A binder at this site has to cover exposed hydrophobic side chains while accommodating the charged ones scattered around them. The target is a YpoC-like domain-containing protein from Sporosarcina, and the surface in question is mostly helical, with tryptophan, leucine and isoleucine lying among lysine and acidic residues. The binder is a nanobody of 114 residues. Nothing here has been assayed: the structures and all effects on binding are model predictions.

Target sequence: MDNSKPTVTKDQIMPYFDKWESLKPEIQQLYDLKQPNASEWMIIAIANYEELLQACAPVGGSDRRTKMEPLNGEERLQFIKDKLISPFALIQLSLLYTELRKKVSRFITN

Starting nanobody: QVQLVESGGGLVQVGGSLRLSCVVSGSISSMPLMGWYRQAPGKRREMVADIYSNGKAFYAGSVKGRFTISRDNAKKTSYLQMNNVKPEDTGVYYCRLISESQYWGQGTQVTVSS

Co-folded model of the target and the binder:
Amino acid sequence: MDNSKPTVTKDQIMPYFDKWESLKPEIQQLYDLKQPNASEWMIIAIANYEELLQACAPVGGSDRRTKMEPLNGEERLQFIKDKLISPFALIQLSLLYTELRKKVSRFITN
Amino acid sequence: QVQLVESGGGLVQVGGSLRLSCVVSGSISSMPLMGWYRQAPGKRREMVADIYSNGKAFYAGSVKGRFTISRDNAKKTSYLQMNNVKPEDTGVYYCRLISESQYWGQGTQVTVSS
């Protein structure tokens, strides 16, 4: 693998992961307390995930690097969007973030 | 219906400062996230800054330390203070609100000249 031409920089993606790490425990607390506004915060976390995916994609891209997306990611994300009232949605979104972090880690540069 | 209106854009010299404002009008139950995005010609729209209702803020790496986002919940307004601007800060700046759905402003042009 040619590491001399990185497609993703740490500065471009780490703010999105930082936001997710801040959001997750707050959303979990809202679900635990059965607060109906948990869904609004899930919308924020989903939008952040989608923007992170875009930040990971190469500019102008027919490049196979769009394969950084988790397996079946779009279908799984739609399922999450359809189930926002359930705390199960947060578990599923967390899996998407974790898988994306693992896939991206091999392409991050300083 | 919810509307977001940006103001404060314009021409600014390299190293200068500019302050953008975004006012939310219409009926909205909550404003958990307000933010600013920008788009330069030929580039994707990118996040600049987000601020949560509790005051916690997040910044793109390219603007951290130079830009400050703030909000006035009583006025339903967010602000982006842009300091020490660089040519790469040129673009159309969009306000965003996330509530029960996402809302976007029309954009305001910022042009950084030498």

Numbering runs sequentially along each chain and follows no antibody scheme. At the outset, the binder's CDR1 meets target Glu40, Trp41 and Ile44, while CDR2 covers target Asp18, Lys19, Ser22, Leu23 and Trp41. CDR3 reaches target Ile44 and Glu51, and the framework adds hydrogen bonds. Each trial is made on the baseline, meaning the best design so far, and compared with it.

Under D50A, predicted binding to the target is far worse. Binder Asp50, in CDR2, forms a salt bridge with target Lys19, and with alanine there the complex cannot be modelled with confidence. The likely cost is leaving the lysine's charge without its partner as the binder covers it. Asp50 stays.

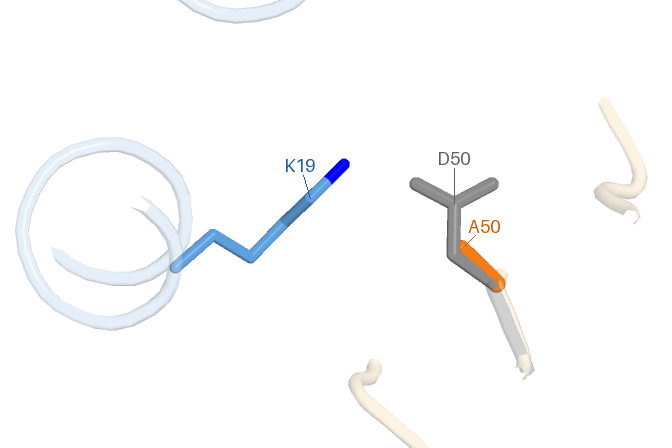
D50A, laid onto the baseline's pose beside target Lys19, with the old side chain gray, the new one orange and target residues blue. Throughout, dashed lines are the polar contacts of just the one model drawn; the discussion ignores those that don't recur across predictions.

Should S99W be made, recognition of the target is expected to continue about unaltered. Binder Ser99, in CDR3, only grazes target Glu40 and Ile43. Tryptophan lies against Glu40 and hydrogen-bonds to it, but binder Pro32 loses touch with target Ile44. Gain and loss may cancel, and the serine is kept.

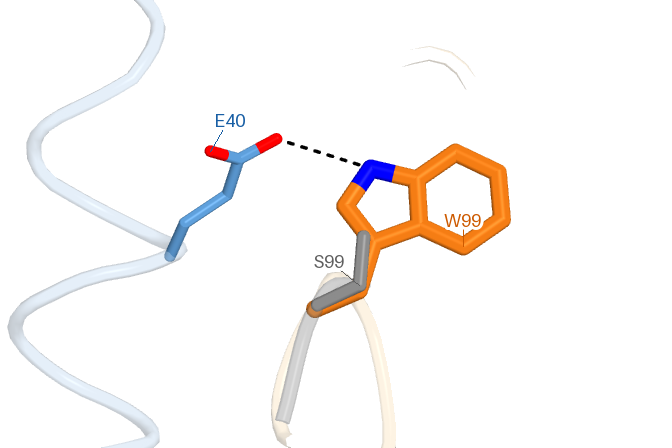
S99W beside target Glu40.

Following Y52W, the binder is predicted to hold the target more tightly. Binder Tyr52, in CDR2, rests on target Leu23 and Trp41, and tryptophan keeps both while extending to Ser22. The larger ring plausibly covers this hydrophobic patch more fully. An unfavorable approach of binder Arg96 to target Lys19 also disappears. Trp52 enters the baseline.

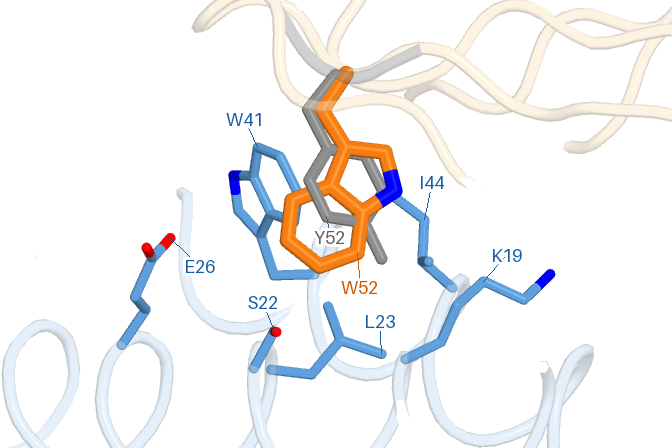
Y52W among target Lys19, Ser22, Leu23, Glu26, Trp41 and Ile44.

Under F58K, modelled binding is far worse. Binder Phe58, in CDR2, lies across target Asp18 and Lys19, and the lysine variant has no reliable docked arrangement. Pairing with Asp18 might seem possible, but the substitution removes a flat ring and puts a positive charge near Lys19, either of which could hurt. It is discarded.

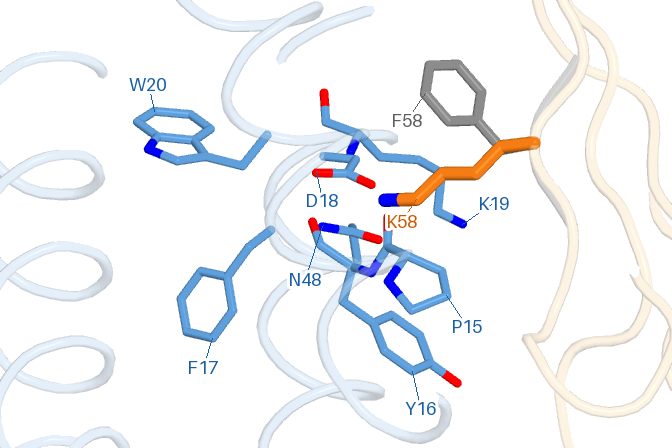
F58K, laid onto the baseline's pose near target Pro15, Asp18 and Lys19.

Should F58L be made, predicted recognition deteriorates sharply. Leucine replaces the same ring over target Asp18 and Lys19 without adding charge, yet the model again cannot place the binder with confidence. Hydrophobicity alone seems insufficient, which suggests that the broad aromatic face is what suits these side chains. Phe58 remains.

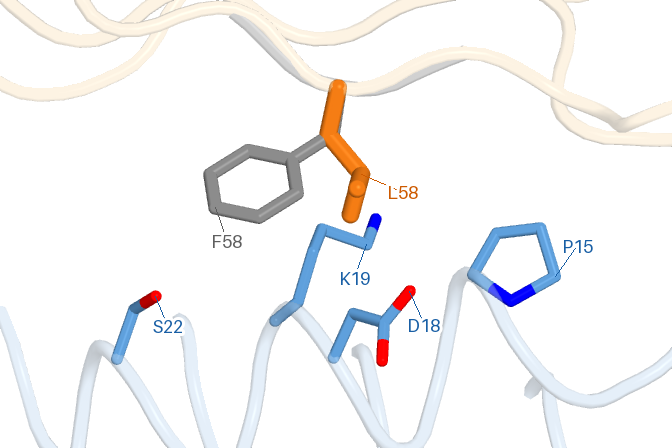
F58L, laid onto the baseline's pose near target Pro15, Asp18, Lys19 and Ser22.

Following M34L, the binder is expected to bind more tightly. Neither methionine nor leucine at this CDR1 position touches the target consistently. Elsewhere, binder Trp52 gains contact with target Lys19, and binder Lys56 forms a salt bridge with target Glu26. I infer an indirect effect, perhaps internal packing that repositions CDR2. Leu34 is carried forward.

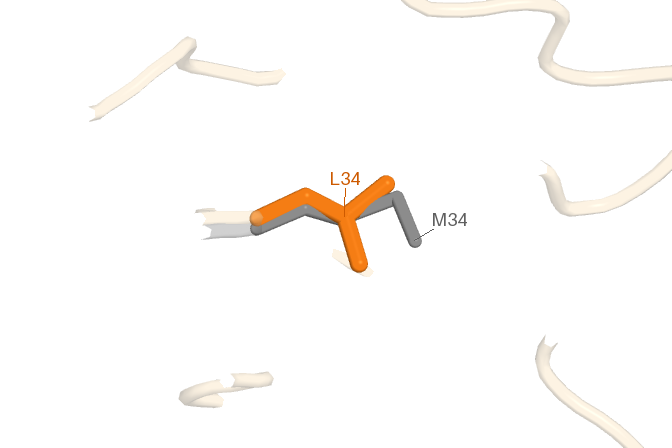
M34L, with no target residue close enough to be drawn.

Under Y59V, computed binding is worse. Binder Tyr59, in CDR2, just brushes target Pro15, and valine makes no lasting contact. So small a change at the interface does not explain the result well. The baseline keeps its tyrosine.

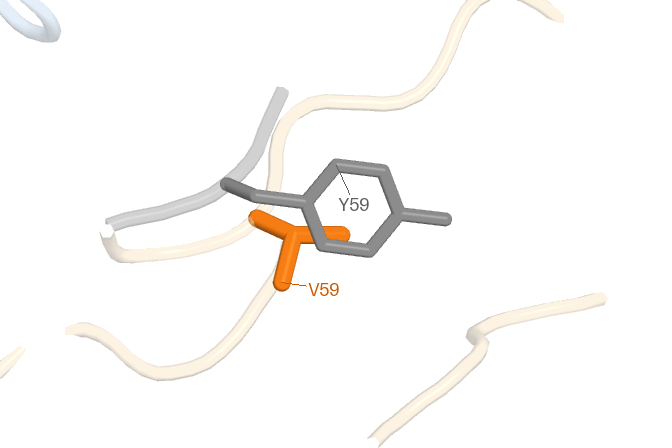
Y59V, with no target residue within drawing range.

Should S53Y, Y59A and S99G be made together, recognition is predicted to deteriorate. In CDR2, Tyr53 leans on target Trp41, which serine only grazed, and Ala59 stays marginal to target Pro15. In CDR3, Gly99 remains at the fringe of target Glu40 and Ile43. Binder Met47 gains target Tyr16, and binder Glu100 trades its repulsive approach to Glu40 for a backbone hydrogen bond, but binder Trp52 loses target Lys19. No single substitution can be blamed, and none is kept.

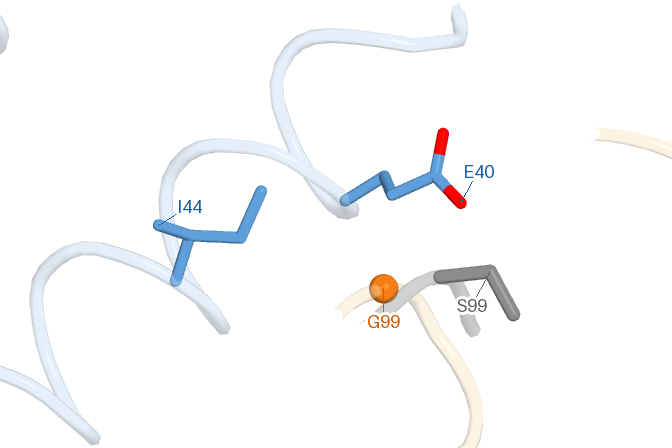
S99G near target Glu40 and Ile44.

Following S53R, the binder is predicted to bind far less tightly. Where binder Ser53 skims target Trp41, arginine makes a salt bridge with target Glu40. However, binder Pro32 comes away from target Trp41 and Ile44, and binder Ile98 also leaves Ile44. An exposed ion pair is probably poor compensation for that hydrophobic contact. The serine stays.

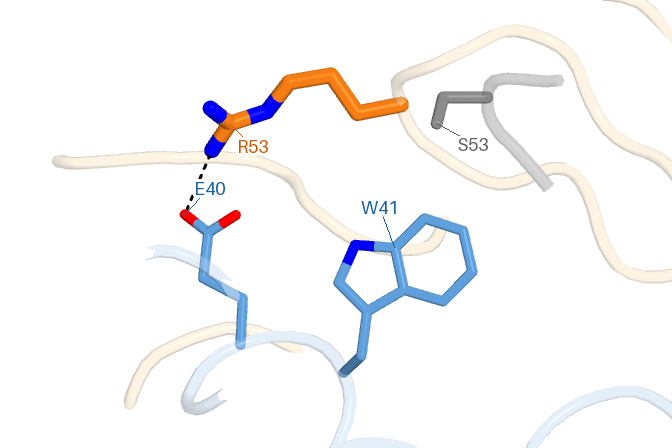
S53R beside target Glu40 and Trp41.

Under P32Y, predicted binding is far worse. Binder Pro32, in CDR1, fits against target Glu40, Trp41 and Ile44. Tyrosine keeps Glu40 and Ile44 and hydrogen-bonds to the glutamate, but gives up Trp41. Binder Ser30 loses its own bond to Glu40, and relief of the repulsion from binder Glu100 does not make up the difference. Proline's compact shape and restrained backbone may both matter, and it is retained.

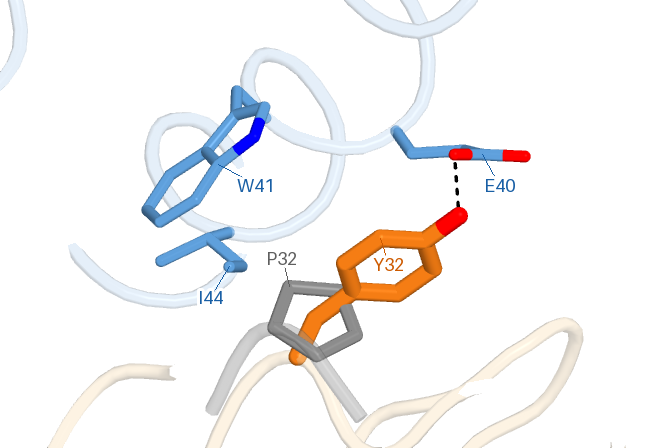
P32Y against target Glu40, Trp41 and Ile44.

Should L33Q be made, recognition is expected to improve. Binder Leu33, in CDR1, touches target Ile44, and glutamine preserves that contact while hydrogen-bonding to target Lys19. Its methylenes and amide tip seem suited to a spot between hydrophobic and charged neighbors. Binder Lys56 meanwhile exchanges its salt bridge with target Glu26 for a hydrogen bond to target Ser22. Gln33 joins the baseline.

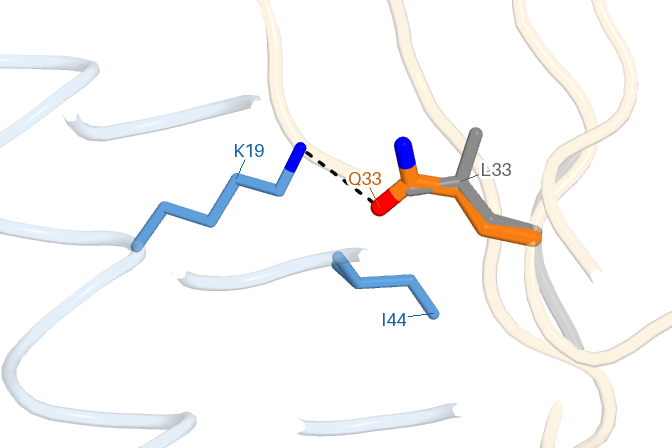
L33Q with target Lys19 and Ile44.

Following A57S, the binder is predicted to bind about as tightly as the baseline. This CDR2 position has no persistent target contact with either residue. Binder Trp52 reaches target Ile44, and binder Asn54 and Lys56 engage target Glu26, but these additions bring no clear benefit. Ala57 stays.

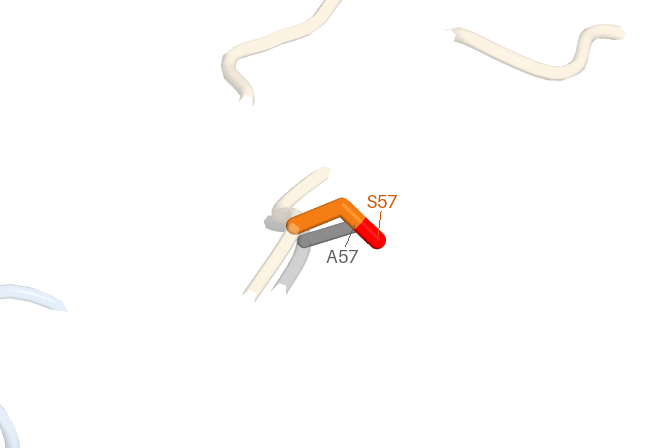
A57S, with no target residue near enough to be drawn.

Under F58P, modelled binding is worse. Binder Phe58 now covers target Lys19 and Ser22, and proline holds only Lys19. Binder Asn54 gains target Trp41 and binder Lys56 pairs with target Glu26, without rescuing the design. As with lysine and leucine, the missing aromatic surface is the simplest explanation, so phenylalanine is kept.

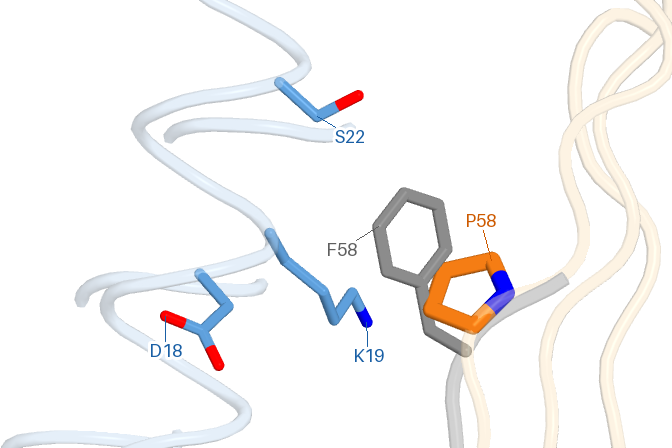
F58P near target Asp18, Lys19 and Ser22.

Should S53N be made, predicted recognition continues essentially unaltered. Asparagine, like serine, makes only glancing contact with target Trp41. A small neutral polar residue appears to fit this CDR2 position without disturbing its neighbors. The baseline is unchanged.

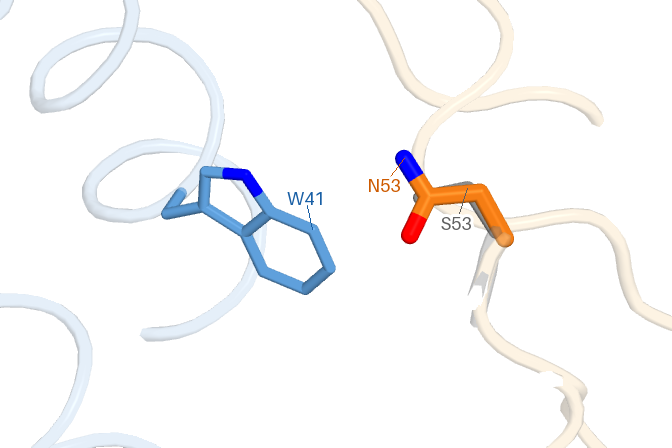
S53N beside target Trp41.

Following S30Y, the binder is expected to bind about as tightly as before. Binder Ser30, in CDR1, hydrogen-bonds to target Glu40. Tyrosine instead bonds to target Asn37 and Trp41 and lies along Asn37 and Glu40. Binder Asn54 gains a bond to target Glu26, while binder Pro32 loses Glu40. This looks like an even exchange, and Ser30 remains.

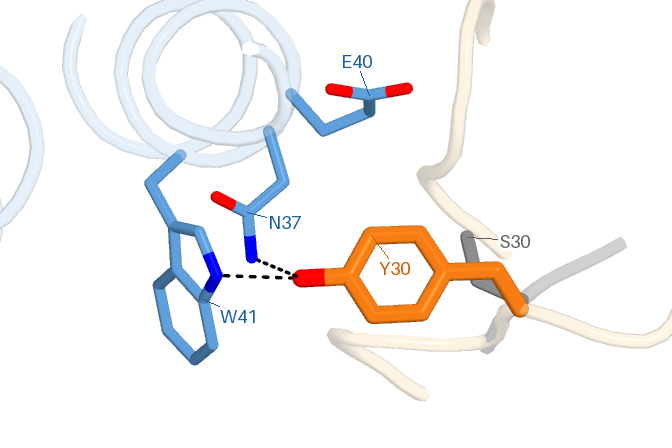
S30Y with target Asn37, Glu40 and Trp41.

Under M31L, S53N and A57S combined, computed binding is far worse. Binder positions 31, in CDR1, and 57 stay clear of the target, and position 53 still only skims target Trp41. Binder Pro32 loses target Glu40, and binder Lys56 loses its bond to target Ser22. Since S53N and A57S are each neutral alone, M31L is a suspect, but it is not tested separately and the combination itself could be responsible. All are dropped.

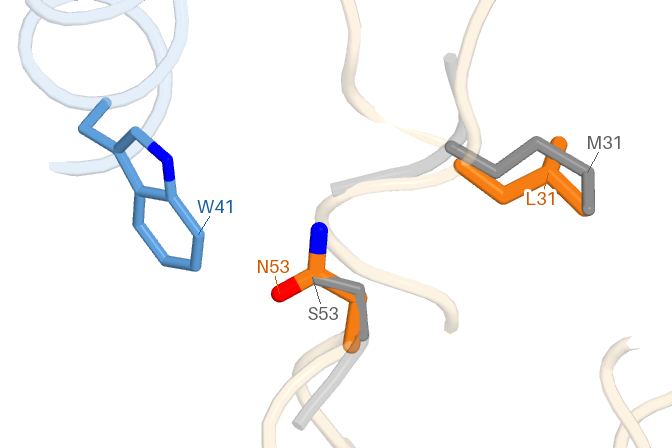
S53N and M31L, with target Trp41.

Should S53N, Y59V and E100S be made together, recognition is predicted to improve. Binder Asn53 now hydrogen-bonds to target Trp41, Val59 gives up the faint touch on target Pro15, and Ser100, in CDR3, removes a carboxylate near target Glu40. Framework Met47 settles against target Pro15, Tyr16 and Lys19. Binder Pro32 loses target Trp41 and Ile44, and binder Lys56 loses a bond to target Ser22. Relief of repulsion is an attractive explanation, since on earlier tests S53N alone is neutral and Y59V alone unfavorable, but E100S is not isolated. The whole set enters the baseline.

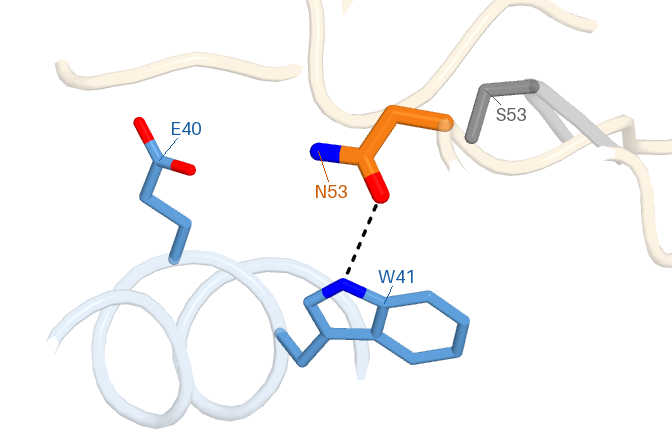
S53N near target Glu40 and Trp41.

Following S30K, P32N and S99F together, the binder is predicted to bind far less tightly. Lys30 and Asn32 both abandon target Glu40, which serine bonded and proline touched, while Phe99, like serine, hardly reaches target Ile43. In CDR2, Trp52 loses target Lys19, and Asn53 and Asn54 lose their bonds to target Trp41 and Glu26. The disturbance thus spreads beyond the substituted loops, though its source cannot be assigned. The baseline stands.

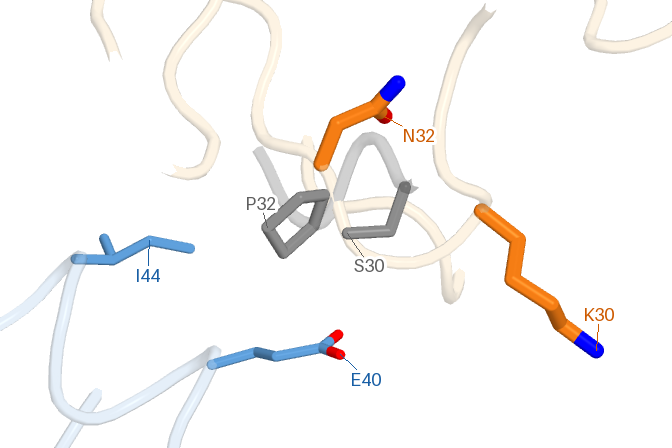
P32N and S30K near target Glu40 and Ile44.

The best design overall carries L33Q, M34L, Y52W, S53N, Y59V and E100S. It is predicted to bind far better than the starting nanobody, and its interface is modelled with confidence.

Final nanobody: QVQLVESGGGLVQVGGSLRLSCVVSGSISSMPQLGWYRQAPGKRREMVADIWNNGKAFVAGSVKGRFTISRDNAKKTSYLQMNNVKPEDTGVYYCRLISSSQYWGQGTQVTVSS

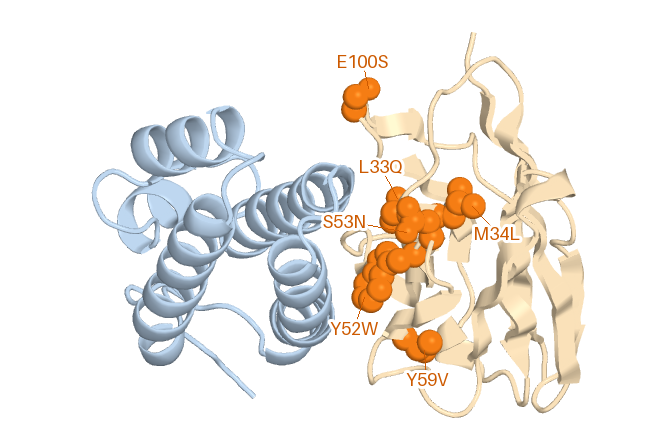
The final complex, with the target pale blue, the binder pale orange and side chains that differ from the start as orange spheres.

The predictions favor a binder built around target Lys19, with aspartate at binder position 50 to pair with it, phenylalanine at 58 alongside it, and tryptophan at 52 spanning from it to target Leu23 and Trp41. In CDR1 they favor proline at 32, leucine at 34 and glutamine at 33, which touches target Ile44, although its bond to Lys19 is absent from the final model. Small neutral polar residues suit 53 and, in combination, 100.

Other contacts are present but never tested by substitution. Binder Tyr37 and Arg96 hold target Glu51, binder Arg44 bonds to the backbone of target Gln54 and Ala57, and binder Asn54 and Lys56 engage target Glu26. Binder Met47 and Ile98 supply hydrophobic contact around target Tyr16 and Ile44, respectively.

The predictions argue against removing the charge at 50, losing the ring at 58, or placing tyrosine at 32 or arginine at 53. Larger aromatics at 30 or 99 add contacts without predicted benefit. On this surface, a new polar bond to target Glu40 does not appear worth disturbing the fit against target Trp41 and Ile44.